# Fitting a helical minibinder to PtsN

How can a small protein grip a surface that is both greasy and acidic? At this site on PtsN, the PTS IIA-like nitrogen-regulatory protein from Sebaldella, a helix and a neighbouring loop expose nonpolar side chains among glutamates. A binder has to cover the former while accommodating charges that are costly to take out of water.

Target sequence: MSNLYSERLIAVNLEADSKDSAIEQLICMLDKENRINSLSEFRDSIYERENESTTEVGEYTAIPHGRSETVIENSVCIATLKKPVIWNFETKEEIDIIFMLAVKKDSSDTHIEILSELASKIMEEDFISNIKNSDSKNEIYKIITEKEDSK

Starting binder, 64 residues: SEKRERRKNLLMKQAELLIPLAKELGMGKLAEIIQAIYDQADDPKMDYAKTMGEVEQIVKDYLQ

Folding the sequences together gives this model.
Amino acid sequence: MSNLYSERLIAVNLEADSKDSAIEQLICMLDKENRINSLSEFRDSIYERENESTTEVGEYTAIPHGRSETVIENSVCIATLKKPVIWNFETKEEIDIIFMLAVKKDSSDTHIEILSELASKIMEEDFISNIKNSDSKNEIYKIITEKEDSK
Amino acid sequence: SEKRERRKNLLMKQAELLIPLAKELGMGKLAEIIQAIYDQADDPKMDYAKTMGEVEQIVKDYLQ
């Protein structure tokens, strides 16, 4: 069964001293869980996109993403950072929450669907604060996979 | 207010991510819809959170 989200792809209070360190650590998590088959190729796809325009979206949150032949299974890797890092060096904008999207090359529909869903969730009043204040991978997993259709 | 201005900025930044992706994927009509929302972000009546939920639904309907 395909698992877009997984507790094994969530890091709470990740220690990273830079944007590059944070990106590398999340890519390593994807590799460890067999979500990509080439670290270097996936890294290149993330930076190809990030170098066009950085992916900070507000609320100290960034959504780095890569659609690549090296992606074995569509995945979202999530981290809260122990300390904010600068994500945009021109504006000095800092982030402490990362949603890294790994999308299979032939999954274009999934790519924009995931991104639009995350965009909508980030706009919700409590979504980011609930994630930021979470103590565990299980809590974050529940927040990101919970559907709120009764409201 | 400061809260409303932050939500406007969130909507605009998220549209800036979605528009180029939609164009790259050949979804030009979708990109036009999202662009129109982006162009109207100064509308004092716009509910930014509701609008982004509507964008999510439009994406789902487009992919159906």

All structures and effects on binding here are computed, not measured. Each step edits the binder and compares it with the reference, the best design up to that point.

## Step 1: p.Lys13Leu and p.Met52Phe

Q: Do p.Lys13Leu and p.Met52Phe increase predicted binding, decrease it or leave it unchanged?

A: They decrease it sharply, so the starting design remains the reference. In helix 1, Lys13 forms salt bridges with target Glu56 and Glu93, which leucine cannot do. In helix 3, Met52 rests on target Ala119 and Met123, where a rigid ring may fit poorly. The variant has no reliable pose, and either edit could be responsible.

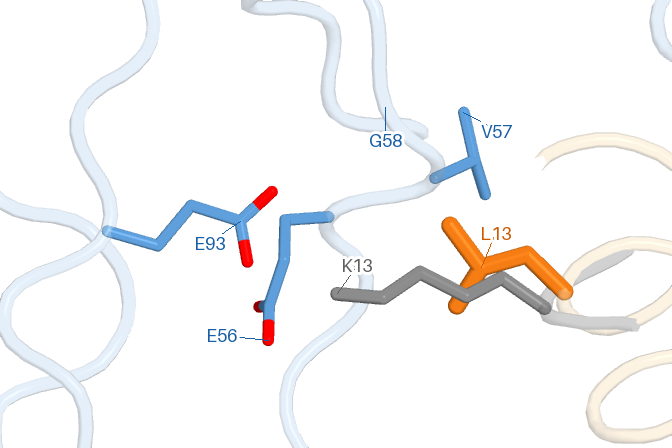
Close-up of p.Lys13Leu laid onto the earlier design's pose near target Glu56, Val57 and Glu93, with the old side chain gray, the new one orange and the target blue. Each close-up shows one of several predicted models, with close polar atoms joined by dashes; the description keeps to bonds found in a majority of the models.

## Step 2: p.Leu10Met

Q: How does p.Leu10Met compare with the reference?

A: It is predicted to outperform the reference and replaces it. In helix 1, leucine touches target Gly58, Glu59 and Met123; methionine keeps Glu59 and Met123. Its flexible chain may settle more comfortably, but the contacts do not explain the gain.

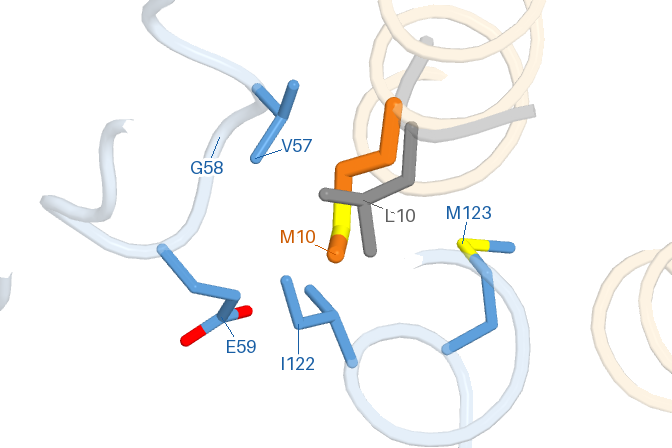
p.Leu10Met beside target Gly58, Glu59 and Met123.

## Step 3: p.Gln14Leu

Q: Would p.Gln14Leu be expected to mature affinity?

A: Yes, predicted affinity rises, and the edit is carried forward. Both side chains reach from helix 1 to target Val57, Ala119 and Met123. Leucine gives up glutamine's hydrogen bond to the Ala119 backbone, suggesting that a nonpolar fit is worth more in this greasy patch.

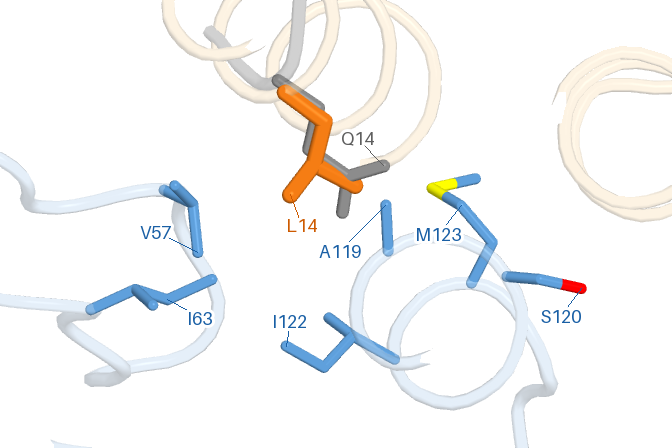
p.Gln14Leu among target Val57, Ala119 and Met123.

## Step 4: p.Lys3Arg

Q: My colleague expects p.Lys3Arg to bind more poorly than the reference. Do the predictions agree?

A: No, predicted binding is comparable, and Lys3 stays. At the start of helix 1, either positive side chain forms a salt bridge with target Glu125.

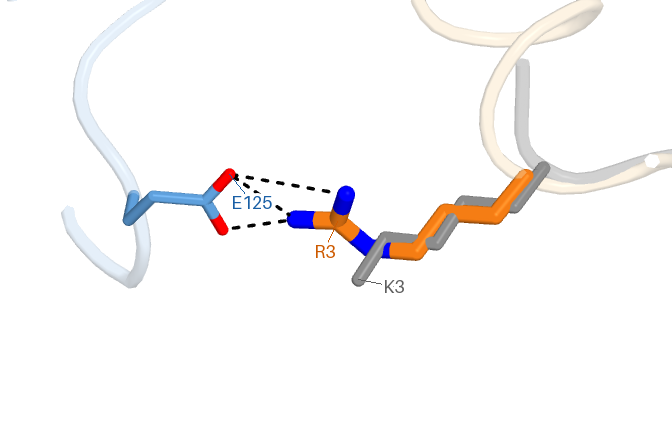
p.Lys3Arg beside target Glu125.

## Step 5: p.Lys13Met and p.Met52His

Q: Which way, if any, do p.Lys13Met and p.Met52His move predicted binding?

A: Steeply down, and both are dropped. Met13 touches target Glu56 and Val57 but cannot keep the salt bridge to Glu56. His52 retains methionine's contacts with target Ala119, Ser120 and Met123, yet puts a polar ring on a largely nonpolar surface. Either change could be costly.

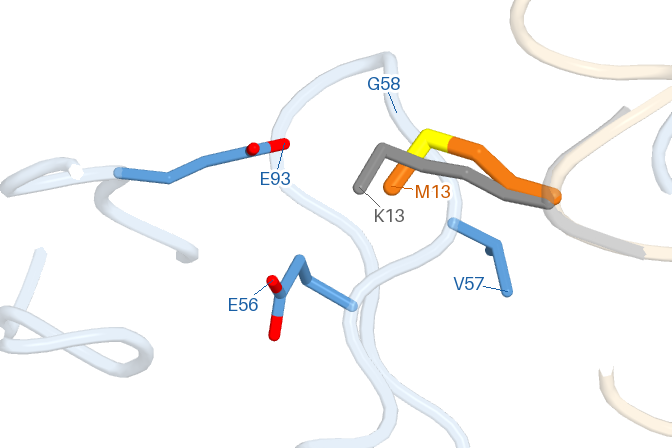
p.Lys13Met near target Glu56, Val57 and Glu93.

## Step 6: p.Arg6His and p.Lys60Met

Q: How does a binder with p.Arg6His and p.Lys60Met measure up?

A: It probably matches the reference, which is retained. His6, in helix 1, loses arginine's salt bridge to target Glu59. Met60, in helix 3, touches target Glu113, whereas lysine has no lasting contact. The effects may cancel, or both may be small.

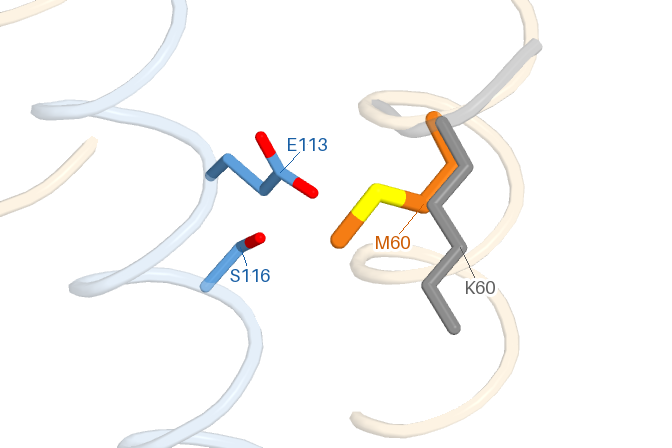
p.Lys60Met near target Glu113 and Ser116.

## Step 7: p.Lys13Met and p.Leu18Trp

Q: Do p.Lys13Met and p.Leu18Trp count as affinity-maturing in the predictions?

A: No, they severely erode predicted affinity and are discarded. Met13 again forfeits the salt bridge to target Glu56. In helix 1, Leu18 lies against target Leu115 and Ser116, while tryptophan meets Ile112 and Leu115. Binder Glu24 also loses its salt bridge to target Arg67. Lost charge, added bulk or both may be to blame.

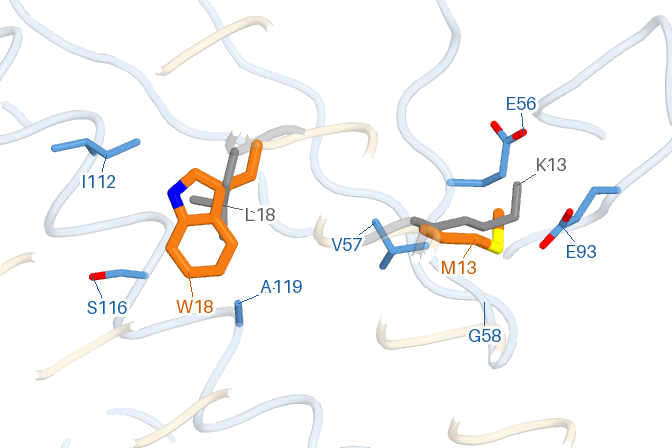
p.Lys13Met and p.Leu18Trp with target Glu56, Val57, Ile112 and Ser116.

## Step 8: p.Leu25Val

Q: Is my colleague justified in expecting weaker binding from p.Leu25Val?

A: Yes, predicted binding falls, so Leu25 stays. From the end of helix 1, leucine reaches target Ser108 and Ile112, but valine reaches only Ser108. Binder Met27 loses Ile112 too. The shorter side chain probably leaves this nonpolar spot less well covered.

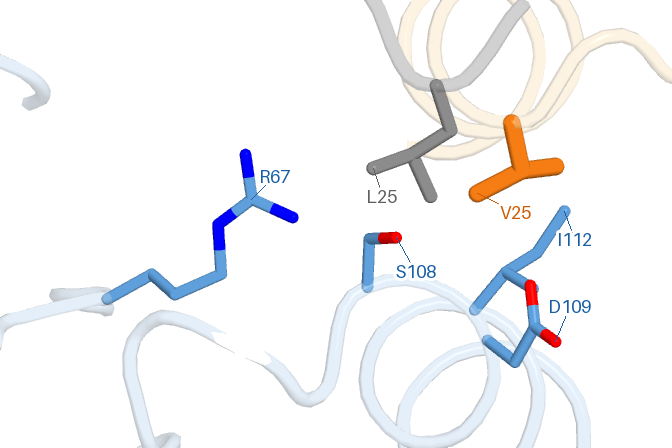
p.Leu25Val near target Ser108 and Ile112.

## Step 9: p.Lys3Ser and p.Met10Leu

Q: Is predicted binding higher, lower or unchanged with p.Lys3Ser and p.Met10Leu?

A: It is essentially unchanged, and neither edit is kept. Ser3 loses the salt bridge to target Glu125. In the current reference, Met10 touches target Gly58, Glu59, Ile122 and Met123; leucine keeps these and adds Val57. Methionine's earlier advantage may depend on its surroundings or be masked by the partner edit.

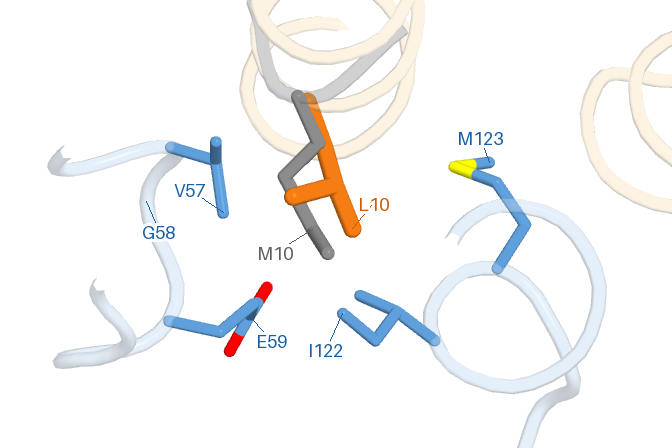
p.Met10Leu among target Val57, Glu59, Ile122 and Met123.

## Step 10: p.Arg7Met and p.Met10Leu

Q: Where do p.Arg7Met and p.Met10Leu stand against the reference?

A: They are predicted to draw level, so the reference holds. In helix 1, Met7 still leans on target Met123 but lacks arginine's hydrogen bond to that residue's backbone. Leu10 again adds target Val57, and binder Leu11 and Leu14 gain nonpolar contacts, which may offset the missing bond.

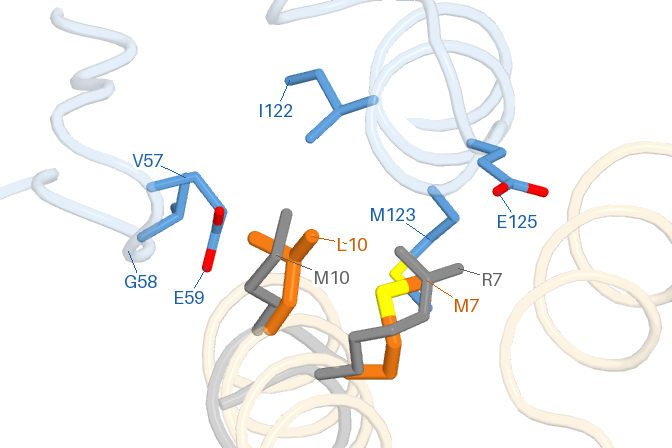
p.Arg7Met and p.Met10Leu near target Val57, Ile122, Met123 and Glu125.

## Step 11: p.Leu18Ile and p.Val59Phe

Q: Should we expect p.Leu18Ile and p.Val59Phe to mature affinity?

A: No, predicted affinity declines, and the pair is set aside. Ile18 keeps target Leu115 but loses Ser116. In helix 3, Phe59 touches target Ile112 and Ser116, just as valine does. Altered branching or a crowding ring could hurt the fit, and this step cannot separate them.

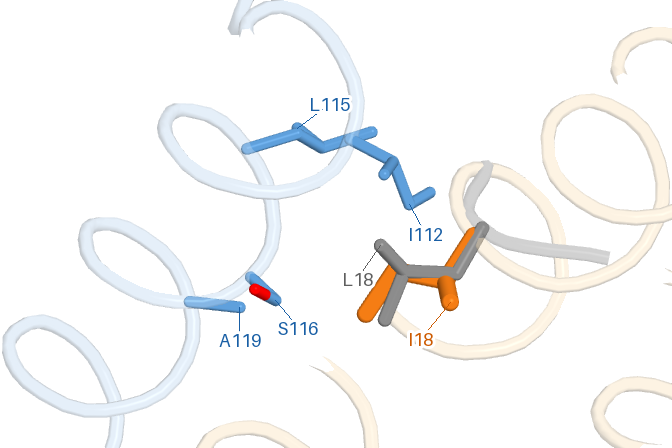
p.Leu18Ile near target Leu115 and Ser116.

## Step 12: p.Met27Ser and p.Met52Trp

Q: A colleague suspects that p.Met27Ser with p.Met52Trp weakens binding. What is the prediction?

A: It sides with your colleague, and the reference stands. In the loop after helix 1, Ser27 loses methionine's contact with target Ile112. Trp52 keeps target Ala119 and Met123 but loses Ser120, while binder Leu25 shifts from target Ser108 and Ile112 to Asp109. Uncovering Ile112 is a plausible cost, though tryptophan's bulk may also matter.

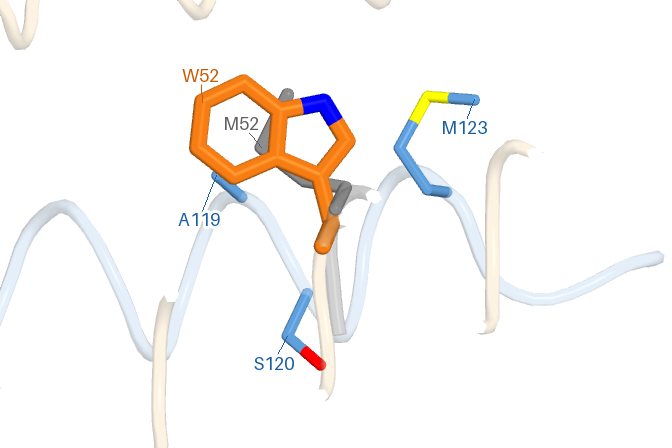
p.Met52Trp beside target Ala119, Ser120 and Met123.

## Step 13: p.Leu18Glu

Q: Does p.Leu18Glu raise, lower or preserve predicted binding?

A: It roughly preserves it, and Leu18 stays. Glutamate keeps target Leu115 and loses Ser116. Tolerating a charge here is surprising; perhaps its methylene groups supply the contact while the carboxylate reaches water.

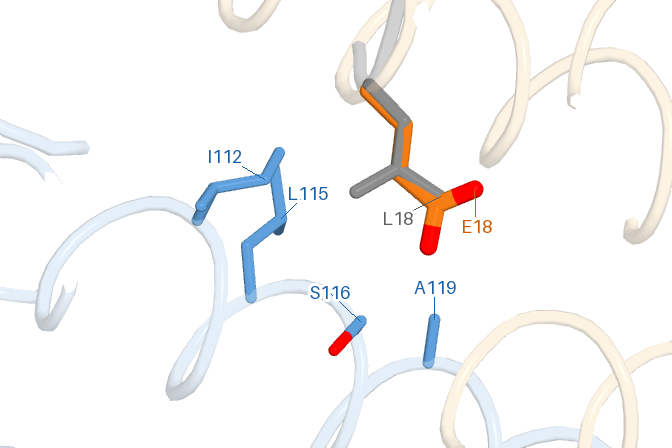
p.Leu18Glu near target Leu115 and Ser116.

## Step 14: p.Leu18Phe and p.Val59Arg

Q: How does the reference compare with a variant carrying p.Leu18Phe and p.Val59Arg?

A: The variant is predicted to fall far short and is dropped. Phe18 retains target Leu115 and Ser116, but Arg59 loses valine's hold on target Ile112 and Ser116. Binder Met27 and Met52 shed contacts as well. A long, charged side chain may suit this spot poorly, although the ring at 18 could contribute.

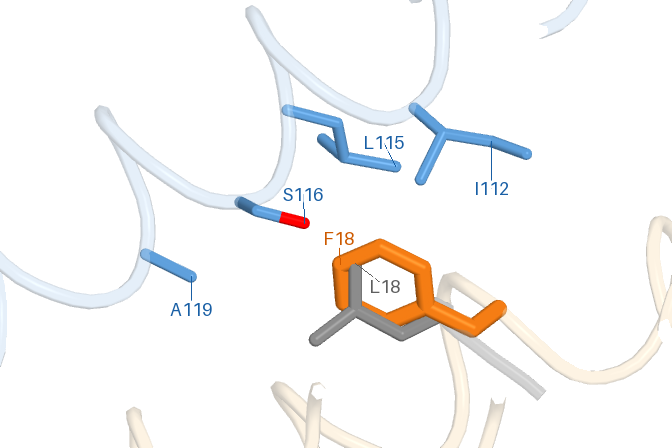
p.Leu18Phe near target Leu115 and Ser116.

## Step 15: p.Leu14Asp

Q: Is p.Leu14Asp predicted to be an affinity-maturing edit?

A: No, predicted affinity drops drastically, so Leu14 stays. Leucine nestles against target Val57, Ala119 and Met123, whereas the aspartate variant yields no trustworthy pose. Burying a short, charged side chain there would probably mean shedding water with no compensating partner.

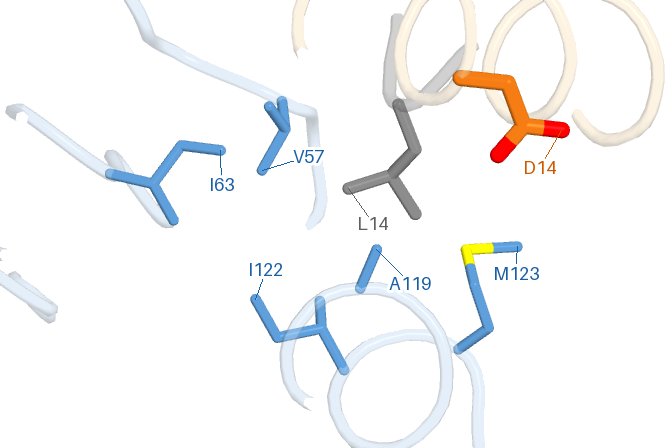
p.Leu14Asp among target Val57, Ala119 and Met123.

## Step 16: p.Leu18Tyr

Q: My colleague thinks p.Leu18Tyr binds less well than the reference. Would the predictions support that?

A: Yes, modelled binding is weaker, and the edit is discarded. Tyrosine trades target Leu115 for Ile112 and Ala119, and hydrogen-bonds to the Ser116 backbone. Meanwhile, binder Glu24 loses target Arg67 and binder Leu25 loses Ile112. The ring seems to make its new contacts at its neighbours' expense.

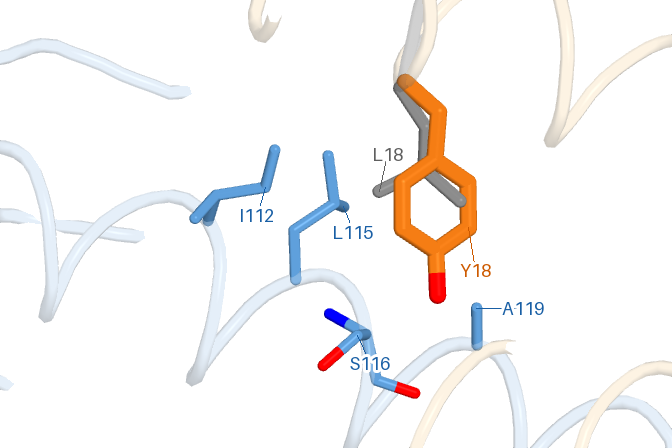
p.Leu18Tyr among target Ile112, Leu115, Ser116 and Ala119.

## Step 17: p.Lys3His

Q: Would you classify predicted binding with p.Lys3His as increased, decreased or unchanged?

A: Unchanged, so the reference is kept. A hydrogen bond replaces the salt bridge to target Glu125, which binder Arg7 now also touches. With arginine and serine likewise tolerated, position 3 appears to contribute little.

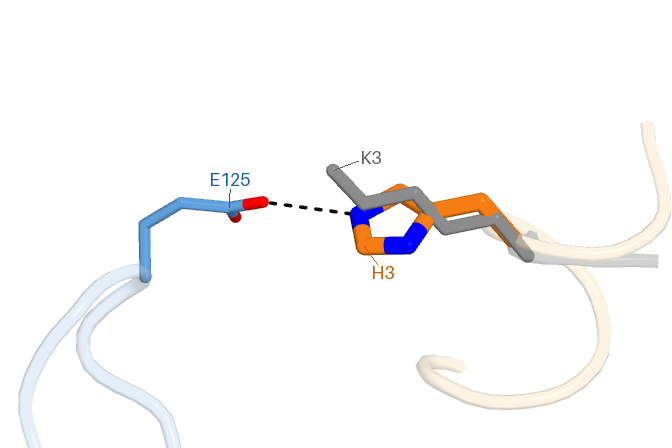
p.Lys3His beside target Glu125.

## Step 18: p.Pro20Gln and p.Tyr38His

Q: How do p.Pro20Gln and p.Tyr38His fare against the reference?

A: They are predicted to outperform it, and both are adopted. Pro20, in helix 1, has no lasting target contact, while glutamine hydrogen-bonds to target Arg49, Glu52 and Ser53. Removing proline may also steady the helix. Position 38, in helix 2, makes no stable target contact with either side chain. The contacts point toward Gln20, but neither edit is tested alone.

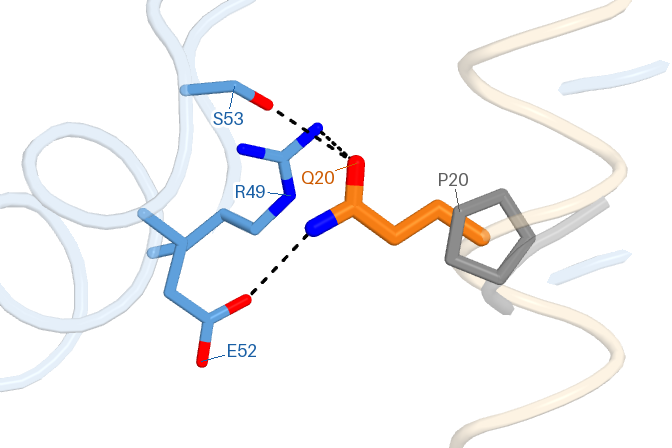
p.Pro20Gln near target Arg49, Glu52 and Ser53.

## The resulting design

The best design carries p.Leu10Met, p.Gln14Leu, p.Pro20Gln and p.Tyr38His. It is predicted to bind far better than the starting design, with a confidently modelled interface.

Final binder: SEKRERRKNMLMKLAELLIQLAKELGMGKLAEIIQAIHDQADDPKMDYAKTMGEVEQIVKDYLQ

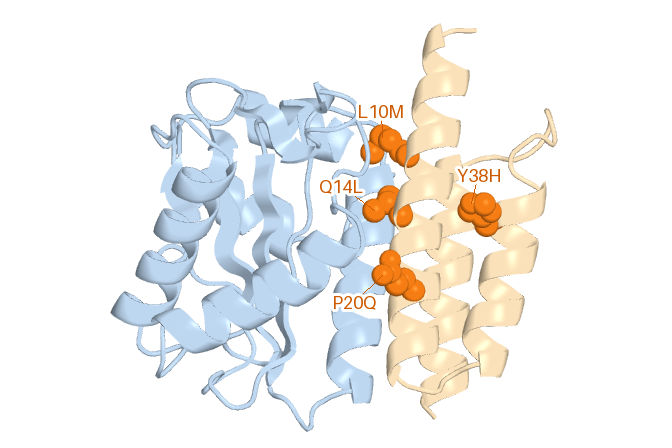
The whole final complex, with the target pale blue, the binder pale orange and side chains that differ from the start as orange spheres.

## What PtsN wants from a binder

The predictions favor a nonpolar, mostly aliphatic centre. Binder Leu14, supported by Met10 and Met52, covers the patch formed by target Val57, Ala119, Ile122 and Met123. Binder Leu21, Leu25, Met27 and Val59 gather around target Ile112, with Leu18 on neighbouring Leu115.

At the rim, they favor polar partners: binder Lys13 beside target Glu56 and Glu93, and Gln20 reaching target Arg49, Glu52 and Ser53. The evidence for both comes from paired edits. Binder positions 3, 6 and 7 appear more forgiving.

The clearest things to avoid in the binder are aspartate at 14, shortening Leu25 to valine, and tyrosine at 18, where size seems to matter more than charge. Removing the charge at 13, placing rings at 18, 52 or 59, putting arginine at 59 and trimming Met27 all accompany predicted losses in combination, so they too call for caution.